# Reshaping a minibinder against a Scalindua hemerythrin

The starting design is a helical minibinder of 89 residues, modelled against a hemerythrin family protein from Scalindua. It lays its first and third helices across a helical surface of the target.

Target sequence: MIKWDDKYSVNVSMIDEGHKKFIDLINKAARVQKDNNKRASAISEILIEITTFSKKHFRTEETCMVDCKYHDYKSHKDEHNRFSEIIPDYWEELADNELKVIDAILEHLKWWLTNHIQGTDRKYVDCFNKNGLK

Starting binder sequence: MEDEDEEEEDEREFYREVIEETLAFLRMAFERRMEKNPNSPASKEVKAEFHDAVADFEERIAESDDDPDESYEYLVEMFNKMFELLRRL

Predicted starting complex, target first:
Amino acid sequence: MIKWDDKYSVNVSMIDEGHKKFIDLINKAARVQKDNNKRASAISEILIEITTFSKKHFRTEETCMVDCKYHDYKSHKDEHNRFSEIIPDYWEELADNELKVIDAILEHLKWWLTNHIQGTDRKYVDCFNKNGLK
Amino acid sequence: MEDEDEEEEDEREFYREVIEETLAFLRMAFERRMEKNPNSPASKEVKAEFHDAVADFEERIAESDDDPDESYEYLVEMFNKMFELLRRL
Repeated sequence: MIKWDDKYSVNVSMIDEGHKKFIDLINKAARVQKDNNKRASAISEILIEITTFSKKHFRTEETCMVDCKYHDYKSHKDEHNRFSEIIPDYWEELADNELKVIDAILEHLKWWLTNHIQGTDRKYVDCFNKNGLK
Repeated sequence: MEDEDEEEEDEREFYREVIEETLAFLRMAFERRMEKNPNSPASKEVKAEFHDAVADFEERIAESDDDPDESYEYLVEMFNKMFELLRRL
């Protein structure tokens, strides 16, 4: 169970709320991994939630980057686009191996928290705060 | 008041986009599995059923008032139908 910690914050409350929801999704995926009851249905819900999150949260971040004229906008958006490229593979594989899919999803989400949220997202903080986003 | 109307319209457009993207992902998954056995009788039959199911869901979504709760129910129904089709391949 991953708990929110201020070390995850990017000093923009609207974006921090999105990251809190992402951590909740990691924790939900971990529960699904441990419980095989109706697992295919639970995984499909997670995939839909990942799609919902990525469209809303990435749109929010990208709008802020454009408004603040963030220097690395293109590279950051490329990471966002790559996040979703694997989702069709998960839908395809779900018909064959539910446990393999949920393991892969959980690993993907944890990797995103460590590398994108705690890494790439940190790079925009000074730009956003200088432009009044808090 | 105008701001509230714009927010509701943006939210409806957002859920439509989520539904369309999920359908696109499922269609890609289906096509990839079909490519493994493109000419089998089962694949041809399931392909027809998949095409009809997608058309039906797109029509239902276009006719809905884009109610978020109804949109989520449609996504769940869509998944269950598509998942059953994928398992037959």

Along binder helix 1, F14, V18 and E21 rest against the target's T51, T52, K55 and K56, while F25, L26, M28 and A29 cover the region around target I87, P88 and W91. Salt bridges join binder E17, E21, R32, R33 and K36 to target R59, K55, D89, D96 and E92, respectively. From helix 3, L75 meets target I48, F79 meets S44 and W91, and F83 meets A40, L94 and A95.

All structures are computed, and calculation rather than experiment decides whether a change strengthens binding, weakens it or leaves it alone. Every replacement is in the binder, and each variant is compared with the baseline, the best design so far.

## 1. What does F79L do in helix 3?

F79L is disfavored by the calculation. Leucine keeps target W91 but trades S44 for I48, and binder L26 and A29 lose their packing on W91. Exchanging a flat ring for a branched chain may disturb how the two helices meet that tryptophan.

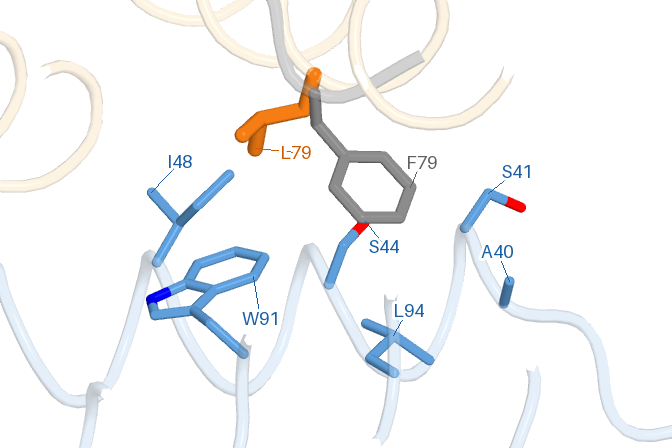
F79L near target S44, I48 and W91, with the old side chain gray, the new one orange and target residues blue. The close-ups each come from a single predicted structure, whose polar contacts are dashed; the description keeps to bonds found in a majority of the models.

## 2. How does F25L+L26M fare in helix 1?

The pair is predicted to leave binding about the same. L25 holds target P88 but lets go of I87, while M26 stays on W91. Binder A29 shifts from target W91 and E92 to P88, and binder L86 gains W91 and A95, so gains and losses may cancel.

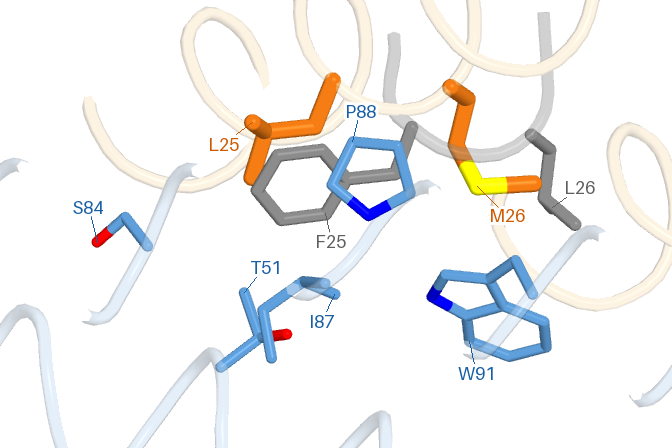
F25L+L26M beside target I87, P88 and W91.

## 3. What follows from M28T in helix 1?

The calculation has no real preference. Threonine packs against target P88 as methionine does, and binder R87 picks up target A95. A long hydrophobic chain seems unnecessary here.

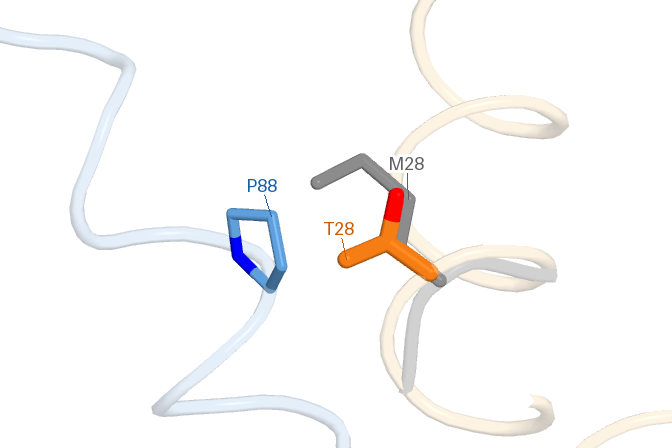
M28T next to target P88.

## 4. How does the target respond to F25H?

F25H is predicted to boost binding and becomes the baseline. Histidine lies against the same target residues as phenylalanine, I87 and P88, so the contacts do not explain the gain. A smaller, more polar ring may suit a partly exposed position.

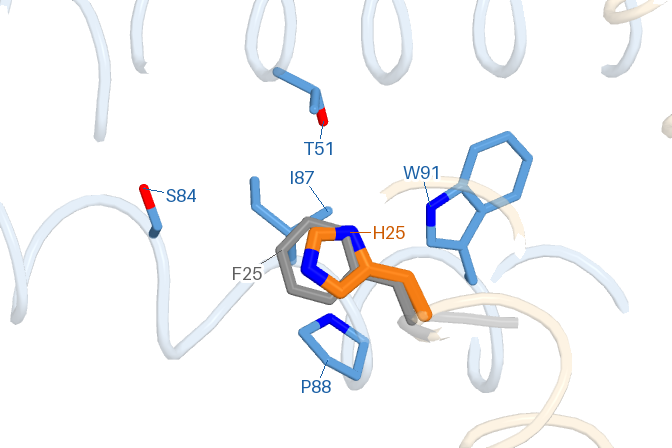
F25H with target S84, I87, P88 and W91.

## 5. What happens with F79W?

This variant is expected to be a weaker binder. Tryptophan retains the baseline's contacts with target S44, W91 and L94 and adds A40, but binder R87 loses its salt bridge to target E98. The larger ring may be hard to accommodate, despite touching more.

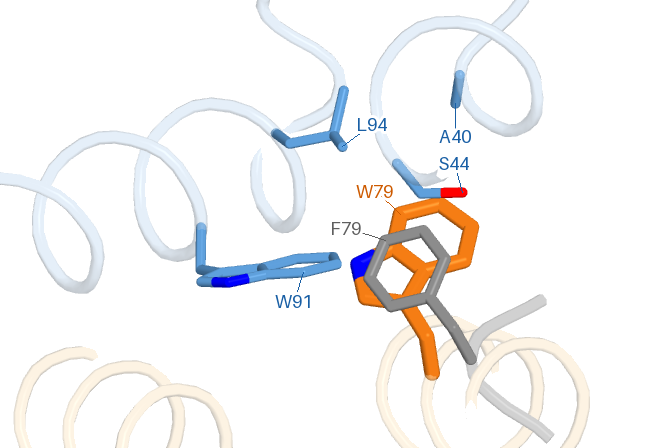
F79W among target A40, S44, W91 and L94.

## 6. What is the effect of T22M+N80H?

Together they are predicted to diminish binding. Both original residues only graze the target, whereas M22 in helix 1 packs on target I48 and T51, and H80 in helix 3 hydrogen-bonds to S44. However, binder A29 loses target W91 and E92, and binder R32 no longer packs on E92. The added bulk may displace established contacts, though neither replacement can be singled out.

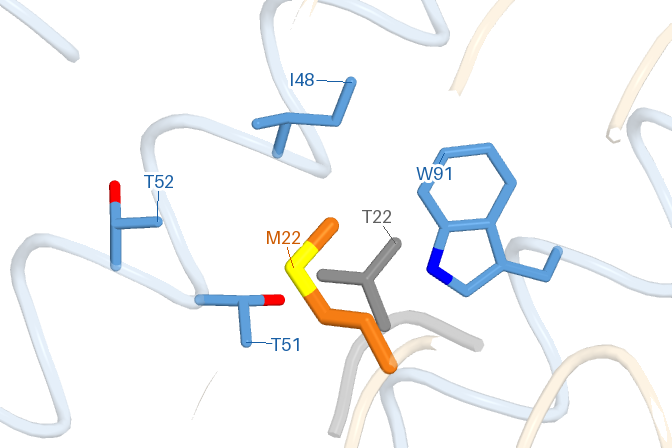
T22M near target I48, T51, T52 and W91.

## 7. How does A29N+V76Y compare with the baseline?

It is strongly disfavored by the calculation. N29 exchanges alanine's packing on target W91 and E92 for a hydrogen bond to the W91 backbone. In helix 3, Y76 reaches target E45 and I48, which valine does not firmly engage. Meanwhile binder E21, H25 and L26 lose target T51, I87 and W91, respectively, suggesting that the larger side chains unseat helix 1.

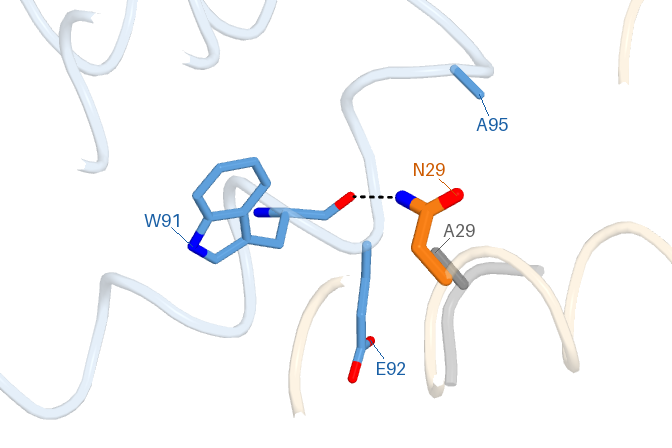
A29N by target W91, E92 and A95, with the old binder laid onto the new pose.

## 8. What comes of E17Q+K36N?

The model expects a weaker binder. Q17 still touches target K55 but has no salt bridge to R59, and N36 makes a hydrogen bond to target E92 in place of a salt bridge. Losing complementary charge at both ends of the helix 1 contact is the likely cost.

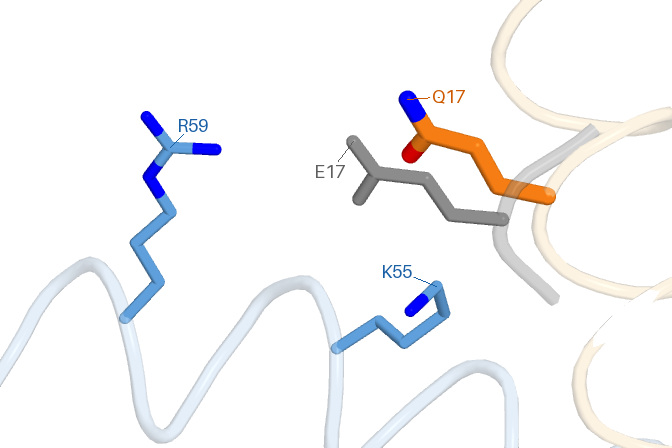
E17Q beside target K55 and R59.

## 9. Where does E21D+L75M leave the design?

Predicted binding is essentially unchanged. Aspartate gives up packing on target T51 but preserves the salt bridge to K55, while M75 only brushes the I48 that leucine packs against. At position 21, charge may matter more than length.

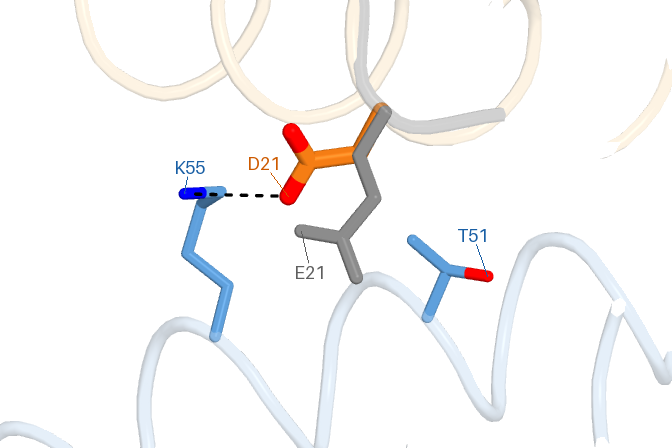
E21D next to target T51 and K55.

## 10. What does R33K+F79A bring?

The pair is predicted to boost binding greatly and becomes the baseline. Lysine preserves arginine's packing on target E92 and A95 and its salt bridge to D96. A79 leaves target S44, W91 and L94 and touches I48, while binder F83 and L86 gain W91. Binder R87 trades its bridge to target E98 for packing on A95.

Removing the ring may let helix 3 settle around W91. Since leucine at 79 is disfavored, this is no simple rule that smaller is better, and neither replacement is tested alone.

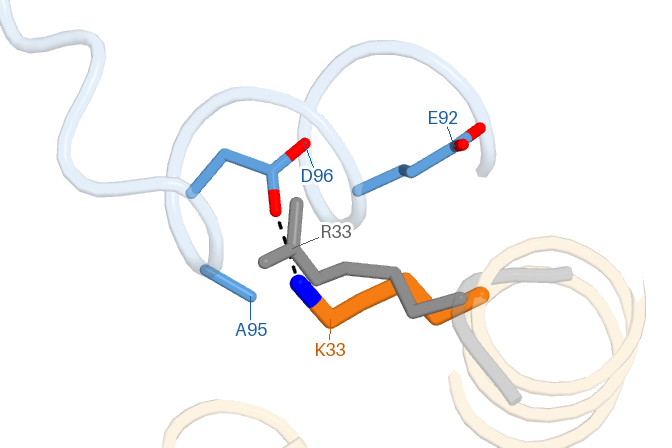
R33K with target E92, A95 and D96.

## 11. Does E2S alter the prediction?

The calculation treats it as about equal to the baseline. Position 2 lies in the loop at the start of the binder, where neither glutamate nor serine makes lasting contact with the target.

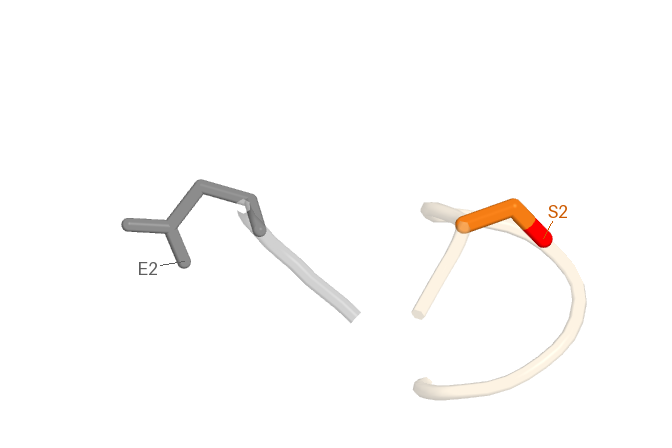
E2S, with the old binder laid onto the new pose and no target residue near enough to draw.

## 12. What does the charge reversal D65R do?

Binding is expected to stay much the same. This loop position has no steady contact with the target in either form, which probably explains why its charge matters little.

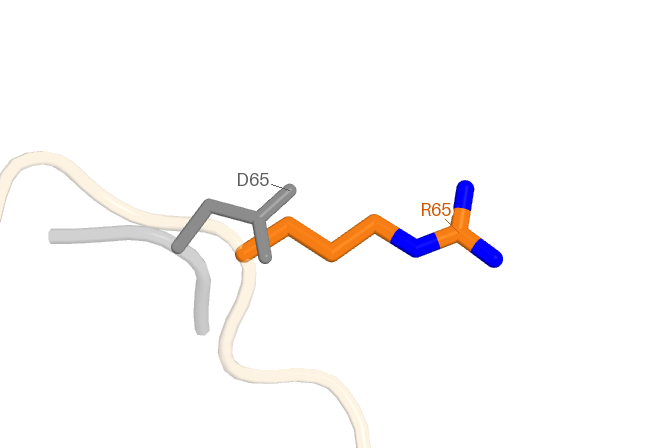
D65R, with no target residue close enough to show.

## 13. How does L26Y+Y72M turn out?

This variant is expected to be a much weaker binder. Y26 packs on target W91 as leucine does, while M72 in helix 3 loses tyrosine's light touch on target I48, E49 and T52. These modest changes do not explain so large a drop. Crowding at W91 or lost support from Y72 could contribute.

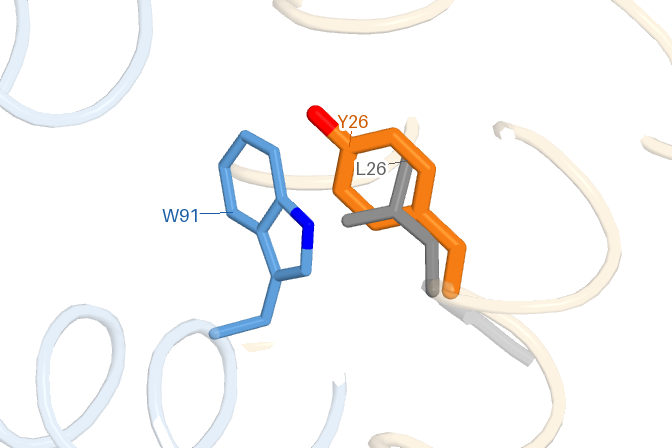
L26Y against target W91.

## 14. What results from F14D+E21F?

The calculation disfavors it. D14 forms a salt bridge to target R59 but loses phenylalanine's packing on K55 and K56. F21 keeps target T51 and K55 and adds S84, while binder E17 takes over the salt bridge to K55. The ring and the acid appear better suited to their original places, where F14 can cover the hydrocarbon stems of the lysines.

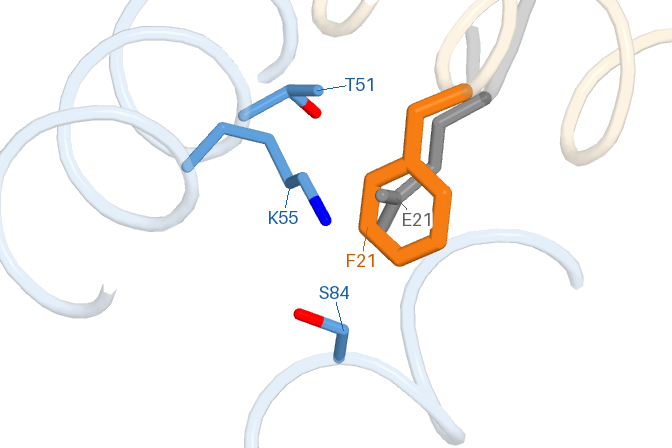
E21F near target T51, K55 and S84.

## 15. What does F83V+L86M do in helix 3?

It is favored by the calculation and becomes the baseline. Valine releases target A40 but keeps W91, L94 and A95, while M86 only skims W91 and A95, where leucine packs. Further along the helix, binder Y72 gains target I48 and V76 gains E45, though A79 leaves I48. Less bulk at 83 may let the helix seat better, but the credit belongs to the pair.

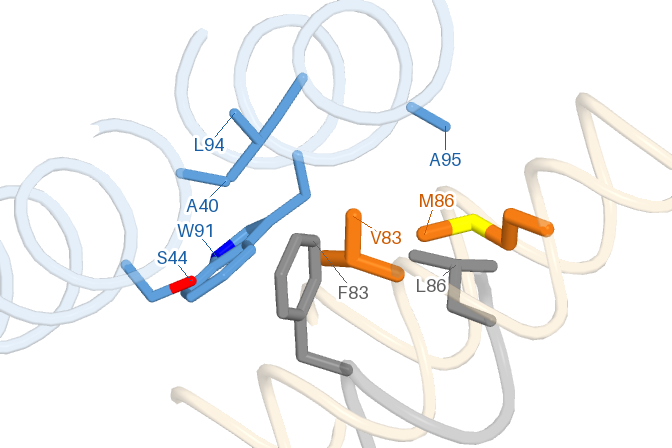
F83V+L86M beside target A40, W91, L94 and A95.

## 16. And what of V83A+M86K?

These replacements are predicted to diminish binding sharply. Alanine loses valine's packing on target W91 and L94 and scarcely reaches A95. K86 hydrogen-bonds to the W91 backbone and packs on A95, but binder N80 loses its hydrogen bond to target S44. Alanine is probably too small for this hydrophobic patch, and a charge beside it may add a penalty.

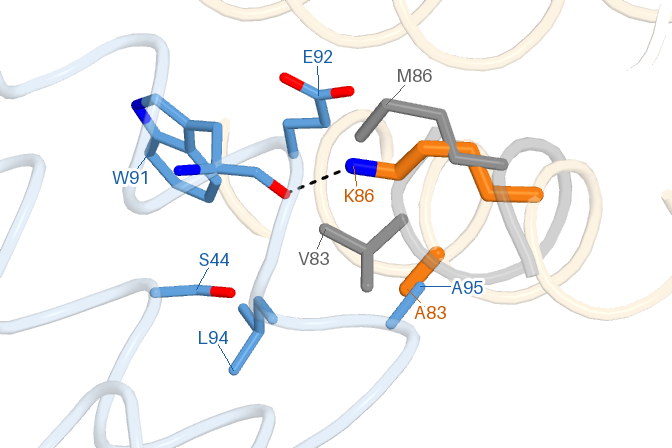
V83A+M86K near target W91, E92, L94 and A95.

## 17. What difference does S43L+V76L make?

The calculation finds little difference. Position 43, in helix 2, stays clear of the target. L76 adds target S44 and I48 to valine's contact with E45, so broader contact here brings no evident benefit.

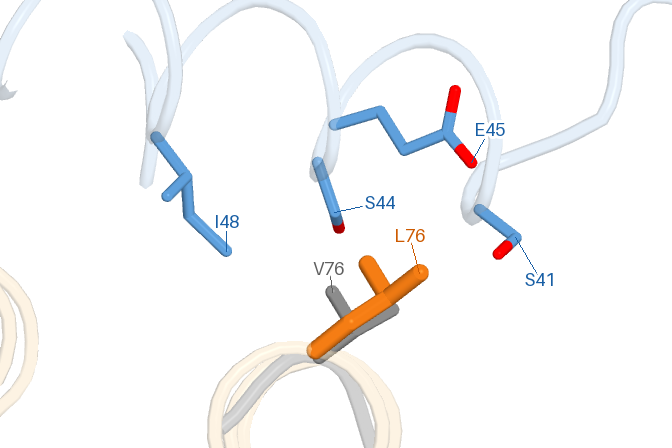
V76L with target S44, E45 and I48.

## 18. How does D10A+E59R affect the design?

It is expected to bind about as well as the baseline. Binder positions 10 in helix 1 and 59 in helix 2 make no sustained target contact before or after, so these charges seem dispensable.

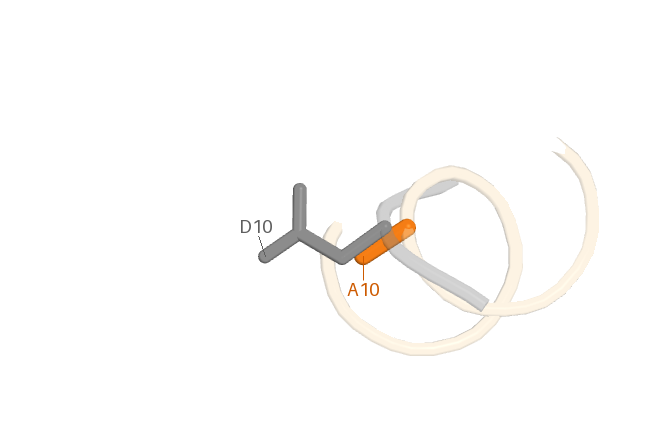
D10A, with no target residue within drawing range.

## 19. What happens with E7R+K47I?

Predicted binding holds roughly steady. Neither position, in helices 1 and 2 respectively, engages the target with either side chain. Packing on target E92 passes from binder K36 to R32 without apparent consequence.

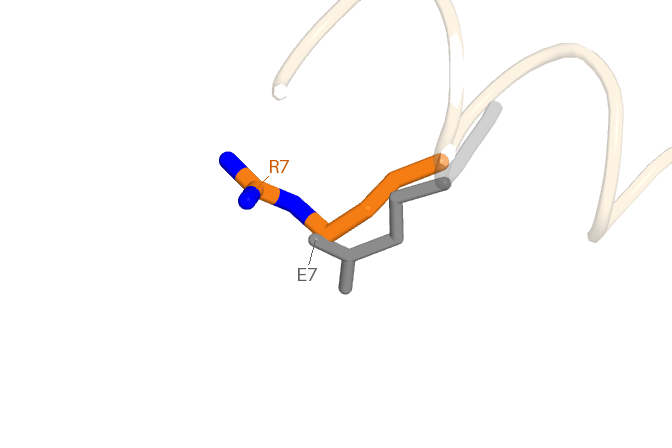
E7R, with no target residue close enough to be drawn.

## What this target wants from a binder

The best design carries F25H+R33K+F79A+F83V+L86M. It is expected to be a much stronger binder than the start, and its interface is predicted with confidence.

Final binder sequence: MEDEDEEEEDEREFYREVIEETLAHLRMAFERKMEKNPNSPASKEVKAEFHDAVADFEERIAESDDDPDESYEYLVEMANKMVELMRRL

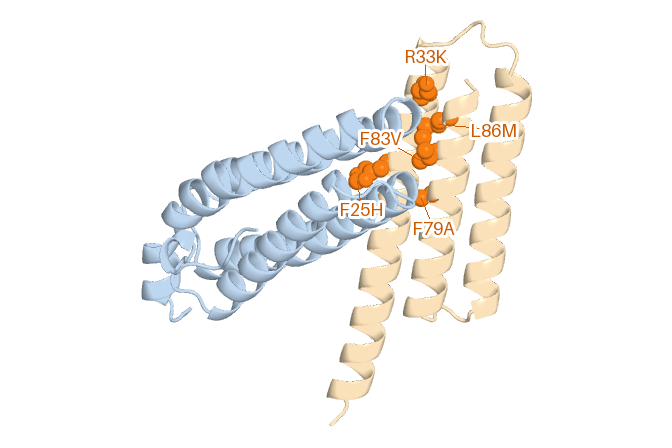
The final complex, with the target pale blue, the binder pale orange and side chains that differ from the start as orange spheres.

The predictions favor compact hydrophobic side chains around target W91, supplied by binder L26, A29, A79 and V83, with V83 also covering L94 and A95. They favor histidine at 25 against target I87 and P88, and keeping F14 over K55 and K56. In helix 3, Y72 and L75 meet target I48, and N80 hydrogen-bonds to S41 and S44.

Complementary charges frame this packing: acids at binder 17 and 21 face target R59 and K55, and basic residues at 32, 33, 36 and 87 face D89, D96, E92 and E98.

The calculations argue against leucine or tryptophan at 79. On the less direct evidence of paired replacements, they also discourage tyrosine at 26, enlarging 22 or 29, shrinking 83 to alanine, and neutralizing 17 and 36. Changes away from the interface offer little, and extra contacts are not worth pursuing when they loosen the fit around target W91.